# Nanobody designs against a glyoxalase-like protein

The target is a glyoxalase-like domain-containing protein from Pseudomonadota.

Target sequence: MSHLPTPGAVIYAKDLSKLSCFYEQVLLPAATHANDDYTILELPHFHLVIHAIPAQIARTFEISVPPQLRSDTAIKLMLPVASISKARGVAASLGGKVDAENYEWEFQHCRICDGYDPEGNVIQLREHLSR

Starting nanobody, numbered sequentially along the chain: QVQLAESGGGLVQAGGSLRLSCAASGRTGSPGEMGWFRQAPGKERDFVAGIFLPLGITYYADSVKGRFTITRDNYKNTLYLQMDSLKPEDTAVYYCKGIIYDYGGNDKDEVWGQGTLVTVSS

Structure prediction before any mutation:
Amino acid sequence: MSHLPTPGAVIYAKDLSKLSCFYEQVLLPAATHANDDYTILELPHFHLVIHAIPAQIARTFEISVPPQLRSDTAIKLMLPVASISKARGVAASLGGKVDAENYEWEFQHCRICDGYDPEGNVIQLREHLSR
Amino acid sequence: QVQLAESGGGLVQAGGSLRLSCAASGRTGSPGEMGWFRQAPGKERDFVAGIFLPLGITYYADSVKGRFTITRDNYKNTLYLQMDSLKPEDTAVYYCKGIIYDYGGNDKDEVWGQGTLVTVSS
């Protein structure tokens, strides 16, 4: 029988290369496809697209370090990782953040922690717990 | 397939105004970007103005900023270019362009209109 298309999301990036590198190193996707306009990260049962905004728009503003959070956005991605602890170090080195261990919680056999990418997009990381 | 058709070109005196239209027809998908380009005789096709549809943000070449305004009628899927304070240097064939992104297939599809001539006399 037919199967459903893989779900996905698109993140629009001021700096395609930097934002793509962040998600590649944090999420460790099974495969990537990239060109000058976008990067597709193939995750388990999910495709994440990082899409460059036009350069004419990108050069009209700057993103601070650390970035101002886009915490009033109605959508937050929940993304799988093998280890939140390892992702925390990687995220910090690439201009993002995973919140400190004391802000982790457990739900549905996952360890969960919020964070943000280098452009201030708020994300949630989920690590499956072995029992 | 999306097809683009420009209209509104013509002859105008320097300092005058024109409004170009670009109607999309056929498959009326939501292109990721739309814009206007122009080609003067003997020159390369140059960017004029664009709109990045996912964010609704417009942007302009420095040579036309403050004089040209790009807009879109979301209901009719029609792109407009209002050209004010026209100069002889604005004389060109104006082309409408659409870009449709196909994540996981072709990288992208670019669609061009046939062009409409704008002549600005001194």

All structures and effects on binding are computed estimates, untested by experiment.

## The CDR2 loop

How does P54Y, in the binder's CDR2, compare with the starting design? It ranks far lower. Pro54 rests against Tyr12 on a target strand, whereas the tyrosine design has no dependable placement on the target. Proline's compact, rigid ring may suit a spot too tight for an aromatic side chain. The starting design remains the incumbent.

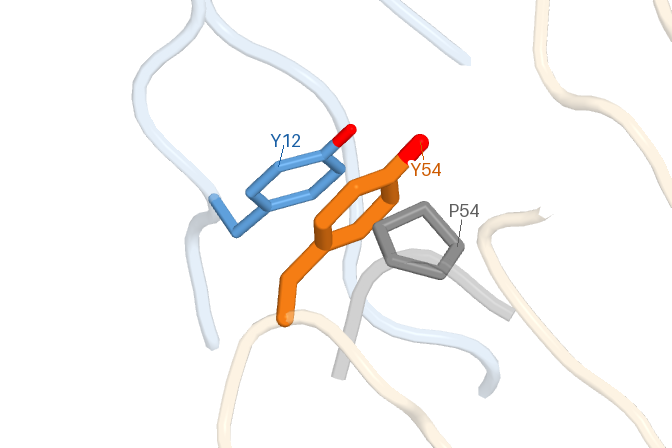
P54Y beside target Tyr12, with the old side chain in gray, the new one in orange and target residues in blue. Here and below, any dashes link polar atoms that lie close in one sampled model; the text counts only contacts that most of the models share.

What does I57P do in the same loop? The calculation strongly disfavors it. The binder's Ile57 lies against the target's own Ile57, on a helix, but with proline the complex cannot be modeled reliably. Proline has less reach and restricts the backbone, either of which could spoil this hydrophobic pairing.

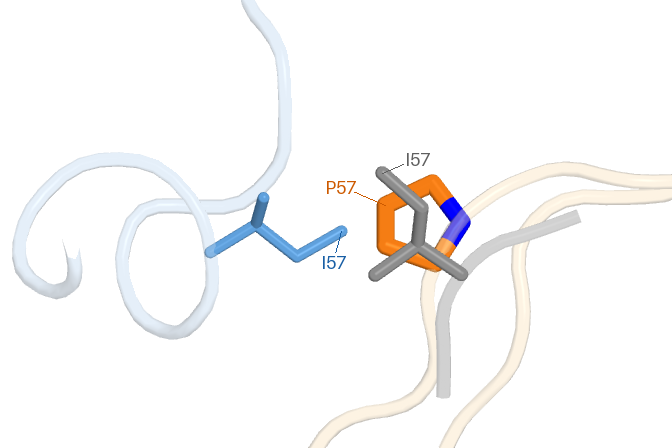
I57P near target Ile57, with the variant overlaid on the earlier pose.

And I57L? This design ranks higher and becomes the incumbent. Leucine keeps the contact with target Ile57. Nearby, binder Leu55 picks up target Ile53, while binder Phe52 loses target Ile53 and Ile57. Leucine branches farther from the backbone than isoleucine, which may let the loop settle more comfortably, though the contacts show no obvious net gain.

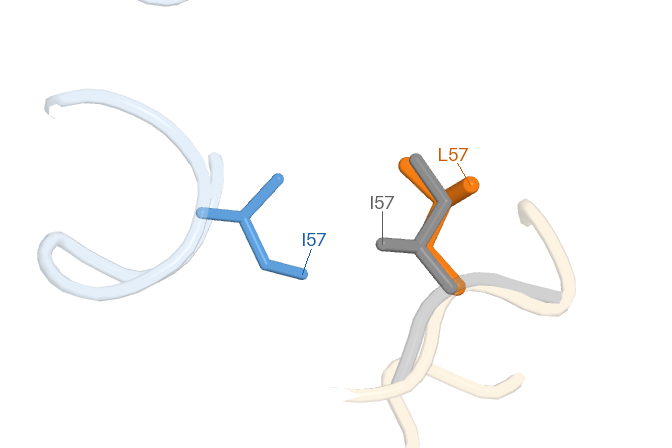
I57L next to target Ile57.

## Swaps across the binding loops

How does E33V+G105E+N106Y+K108R fare, with one swap in CDR1 and three in CDR3? The calculation favors it, and all four swaps carry forward. Binder Asn106 had no lasting contact, but Tyr106 hydrogen-bonds to target His33 and Glu42 and lies against His33 and Ile40. Arg108 keeps lysine's salt bridge to target Asp37 and adds packing against Asn35 and Asp37. Binder residue 33 only grazes target Pro54 either way, and residue 105 makes no steady contact.

Elsewhere, binder Tyr101 gains a hydrogen bond to target Asp37, Tyr103 reaches Ile40 and Phe52 regains Ile53, while binder Asp107 loses its hydrogen bond to Asn35. Tyr106 is a plausible contributor, since its ring and hydroxyl suit a mixed hydrophobic and polar patch, but no swap can be credited individually.

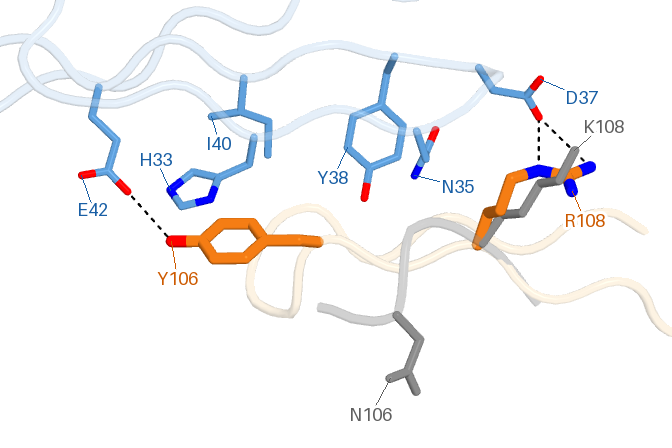
N106Y and K108R among target His33, Asn35, Asp37, Ile40 and Glu42, with the old binder overlaid on the new pose.

Where does L57Y+Y59L+D102V+Y103V, spanning CDR2 and CDR3, land? Far below the incumbent, with no trustworthy bound arrangement. In the incumbent, Leu57 meets target Ile57, Tyr59 covers target Pro54, Gln56 and Ile57, and Asp102 makes a backbone hydrogen bond to target Tyr38. Binder Tyr103 spreads over target Val10, Tyr38, Ile40, Val49 and His51, also hydrogen-bonding to His51. Valine could hardly cover that surface, although any of the swaps may share the blame.

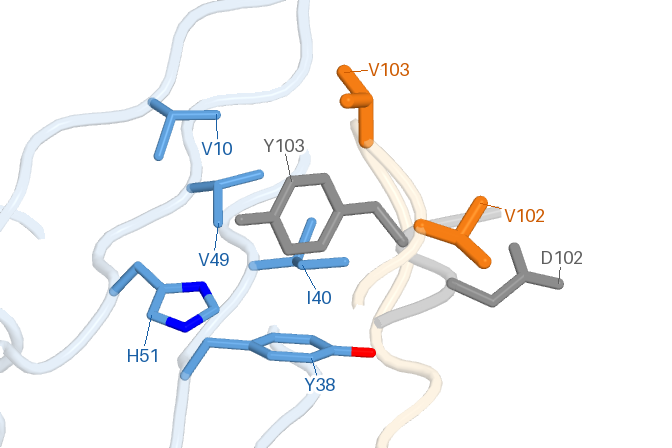
Y103V and D102V near target Val10, Tyr38, Ile40, Val49 and His51, with the variant overlaid on the earlier pose.

What about L57I+Y106G+D107S+R108K? It ranks lower. Glycine gives up Tyr106's contacts with target His33, Ile40 and Glu42, making only a backbone hydrogen bond to Tyr38. Ile57, Ser107 and Lys108 keep the contacts of the residues they replace. The missing tyrosine is the most visible loss, but the design also undoes the favored I57L, so the cause is not isolated.

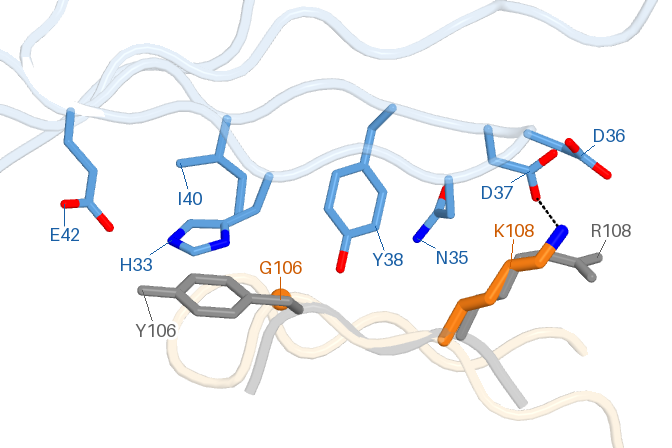
Y106G and R108K with target His33, Asn35, Asp37, Tyr38, Ile40 and Glu42.

How does P54L in CDR2 compare? The calculation disfavors it. Leucine keeps proline's contact with target Tyr12 and adds His51, and binder Tyr106 gains a backbone hydrogen bond to Asn35. However, binder Phe52 loses His51, and Tyr103 loses Val10 and Ile40. Together with P54Y, this suggests that a larger or less rigid residue here unsettles neighboring contacts.

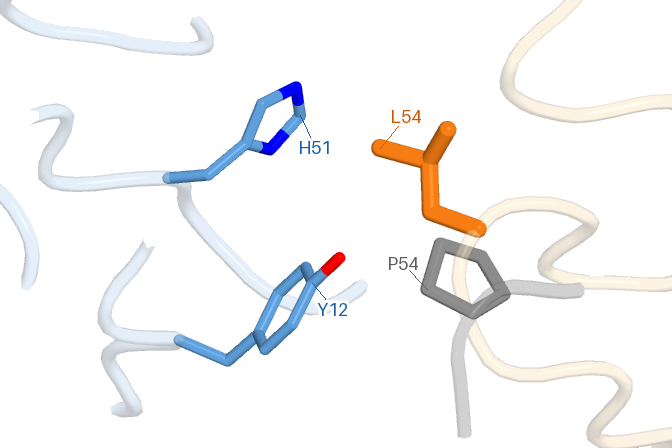
P54L with target Tyr12 and His51.

What comes of F52Y+L57F+Y59M+Y103D? This design ranks much lower, and its position on the target is uncertain. The incumbent's Phe52 nestles among target Tyr12, His51, Ile53 and Pro54, and here it acquires a hydroxyl. Residues 57 and 59 change shape where they meet the target helix, and a short, charged aspartate replaces Tyr103 over largely hydrophobic strands. That last swap looks chemically costly, but the effects cannot be separated.

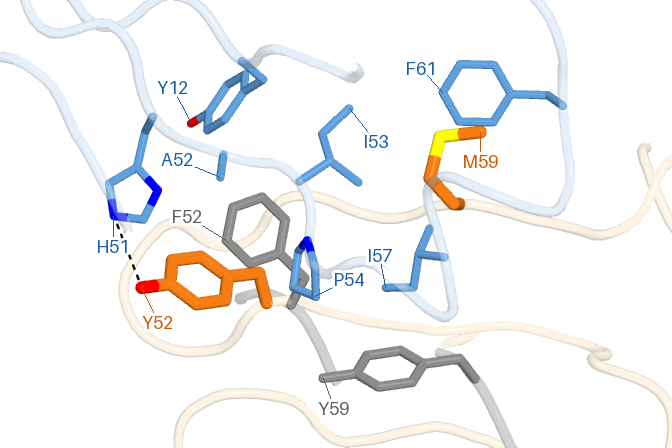
F52Y and Y59M with target Tyr12, His51, Ile53, Pro54 and Ile57.

## CDR3 and the surface around target Asp37

What happens with Y101N in CDR3? The design falls far down the ranking. Binder Tyr101 touches target Asp37, Tyr38 and His51 and hydrogen-bonds to Asp37. Asparagine keeps Tyr38 and His51 but loses Asp37 entirely, and binder Tyr106 loses its hydrogen bond to His33. The short amide probably cannot span the distance that the ring and hydroxyl cover.

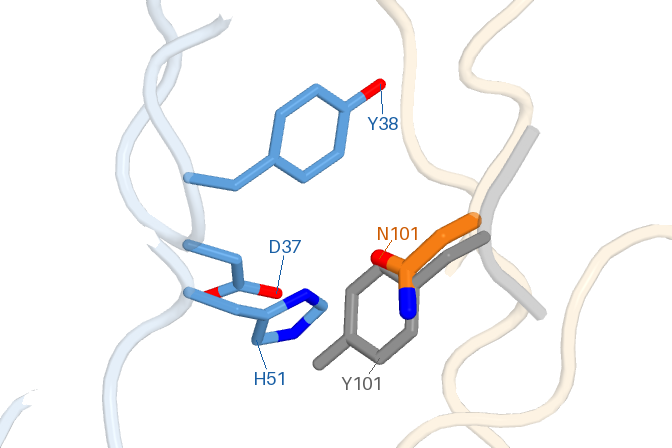
Y101N with target Asp37, Tyr38 and His51.

Does R108K alone change the ranking? It ranks about the same, so the incumbent keeps arginine. Lysine preserves the salt bridge and packing with Asp37, in a target loop, but loses Asn35. Binder Tyr106 again loses its hydrogen bond to His33. Those two contacts therefore seem dispensable, and either positive side chain appears to serve the acidic partner.

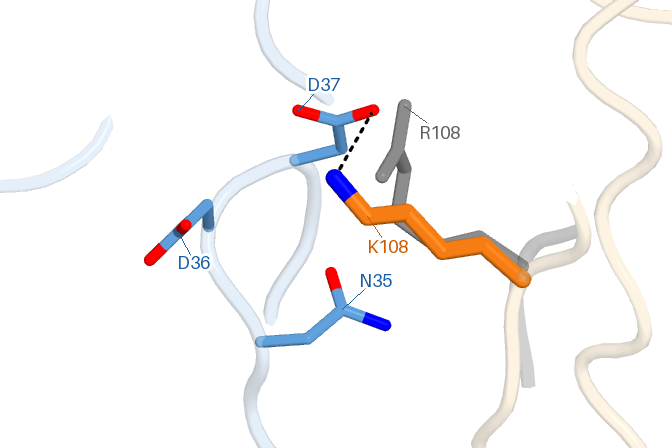
R108K with target Asn35, Asp36 and Asp37.

How does Y101Q do? It is heavily disfavored by the calculation, which finds no convincing way to seat the binder. Glutamine is longer than asparagine and can also donate hydrogen bonds, yet neither replaces tyrosine. The inference is that position 101 needs a broad ring against target Tyr38 and His51, along with the reach to Asp37.

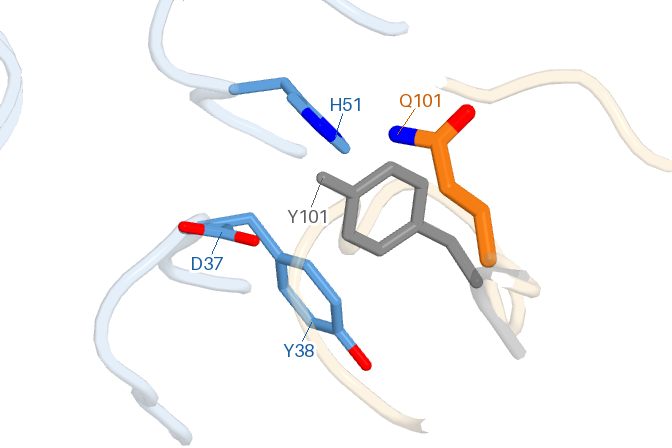
Y101Q near target Asp37, Tyr38 and His51, with the variant overlaid on the earlier pose.

## CDR2 and CDR3 along the target's strands

What is the effect of L55W in CDR2? It ranks below the incumbent. Binder Leu55 leans on target Tyr12, and tryptophan keeps that contact while adding Ile53. Binder Phe52, however, loses target His51 and Ile53 and gains Ile57. The bulky indole may nudge Phe52 out of its preferred seat, offsetting the extra contact.

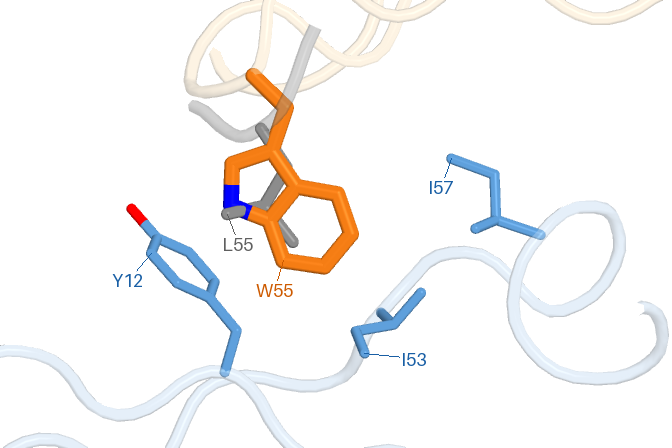
L55W with target Tyr12, Ile53 and Ile57.

How does L55M+Y103D+Y106K+D107L compare? The calculation strongly disfavors it and leaves the binding geometry unresolved. The design replaces both Tyr103 and Tyr106, the rings covering target Ile40 and its neighbors, with charged side chains. It also alters Leu55, which meets target Tyr12, and Asp107, which has a backbone hydrogen bond to Tyr38. Lost aromatic packing is a reasonable but unproven explanation.

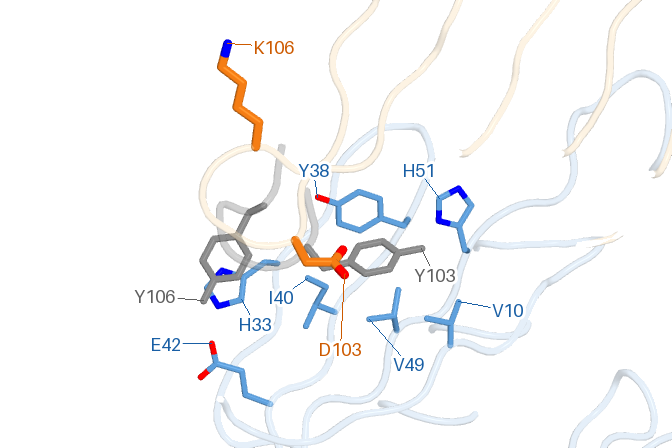
Y103D and Y106K near target Val10, His33, Tyr38, Ile40, Glu42, Val49 and His51, with the variant overlaid on the earlier pose.

Where does Y103F in CDR3 rank? Far lower, and no reliable complex emerges. Phenylalanine retains the ring that covers the target's strands but lacks the hydroxyl, so the hydrogen bond to target His51 is the likely casualty. Position 103 appears to need both features, consistent with the low ranks of the designs carrying valine or aspartate there.

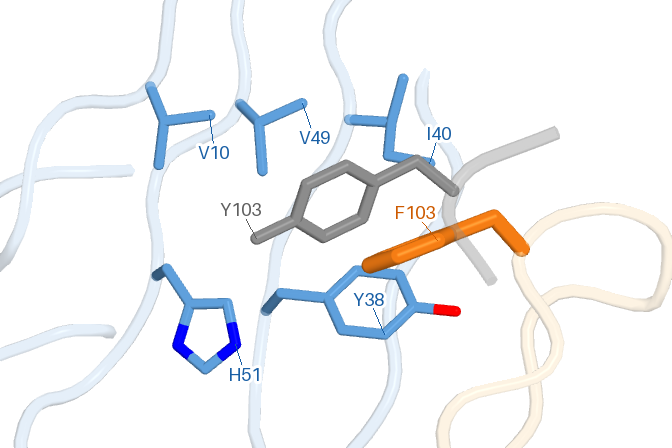
Y103F with target Val10, Tyr38, Ile40, Val49 and His51.

What does F52I do in CDR2? It drops the design well below the incumbent, with no credible docking. Binder Phe52 fits among target Tyr12, His51, Ile53 and Pro54. Isoleucine is also hydrophobic, but it is smaller and branched, and probably cannot reproduce a flat ring's fit against these neighbors.

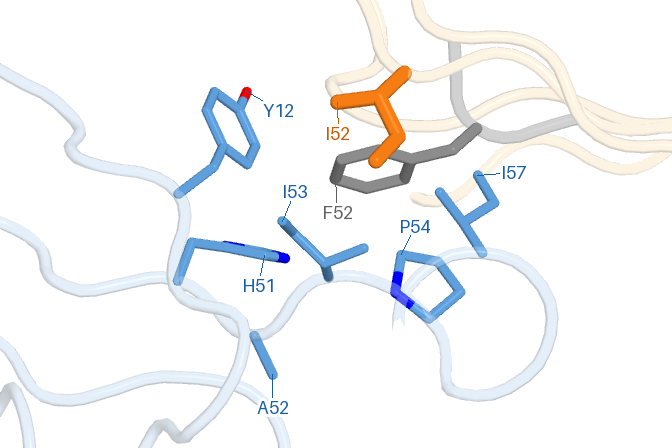
F52I with target Tyr12, His51, Ile53 and Pro54.

How does D107T in CDR3 fare? The calculation favors it, and it becomes the incumbent. Threonine makes the same backbone hydrogen bond to target Tyr38 as aspartate, so the contacts do not explain the gain. Removing a negative charge near the target's acidic loop may help, or threonine may steady the backbone. Serine and leucine also remove the charge, but appeared only alongside other swaps.

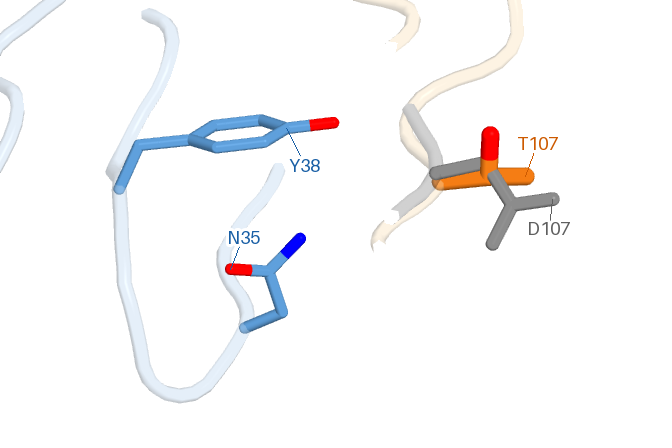
D107T with target Asn35 and Tyr38.

## The whole interface

The best design overall carries E33V+I57L+G105E+N106Y+D107T+K108R. It ranks far higher than the start, and its interface is predicted with confidence.

Final sequence: QVQLAESGGGLVQAGGSLRLSCAASGRTGSPGVMGWFRQAPGKERDFVAGIFLPLGLTYYADSVKGRFTITRDNYKNTLYLQMDSLKPEDTAVYYCKGIIYDYGEYTRDEVWGQGTLVTVSS

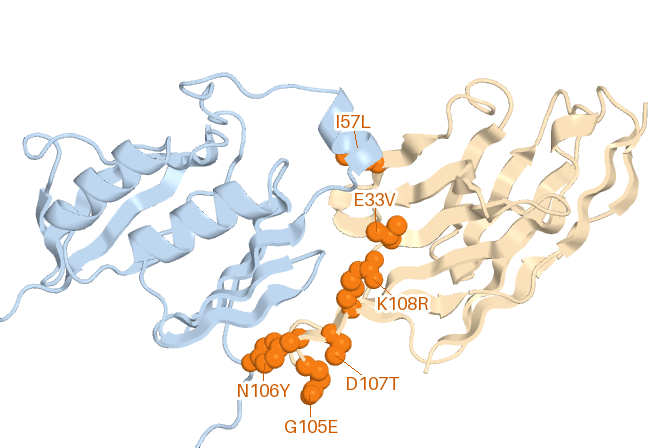
The final complex, with the target in pale blue, the binder in pale orange and side chains that differ from the start as orange spheres.

In CDR3, the predictions favor tyrosines that both pack and hydrogen-bond: Tyr101 toward target Asp37, and Tyr103 across the hydrophobic strand surface to His51. Tyr106 plays a similar role at target His33, Ile40 and Glu42, though it was never changed alone. Arginine or lysine at binder position 108 pairs with Asp37, and threonine is preferred to aspartate at 107, whose backbone bonds to target Tyr38.

In CDR2, they favor a closely fitted hydrophobic surface: Phe52, compact Pro54 and Leu55 around target Tyr12, and Leu57 against the helix. Binder Tyr59 and framework Phe47 also meet that helix, though their separate contributions are untested.

The predictions argue against amides at binder position 101, losing the hydroxyl at 103, replacing the ring at 52 with isoleucine, proline at 57, and extra bulk at 54 or 55, where a new contact can come at a neighbor's expense.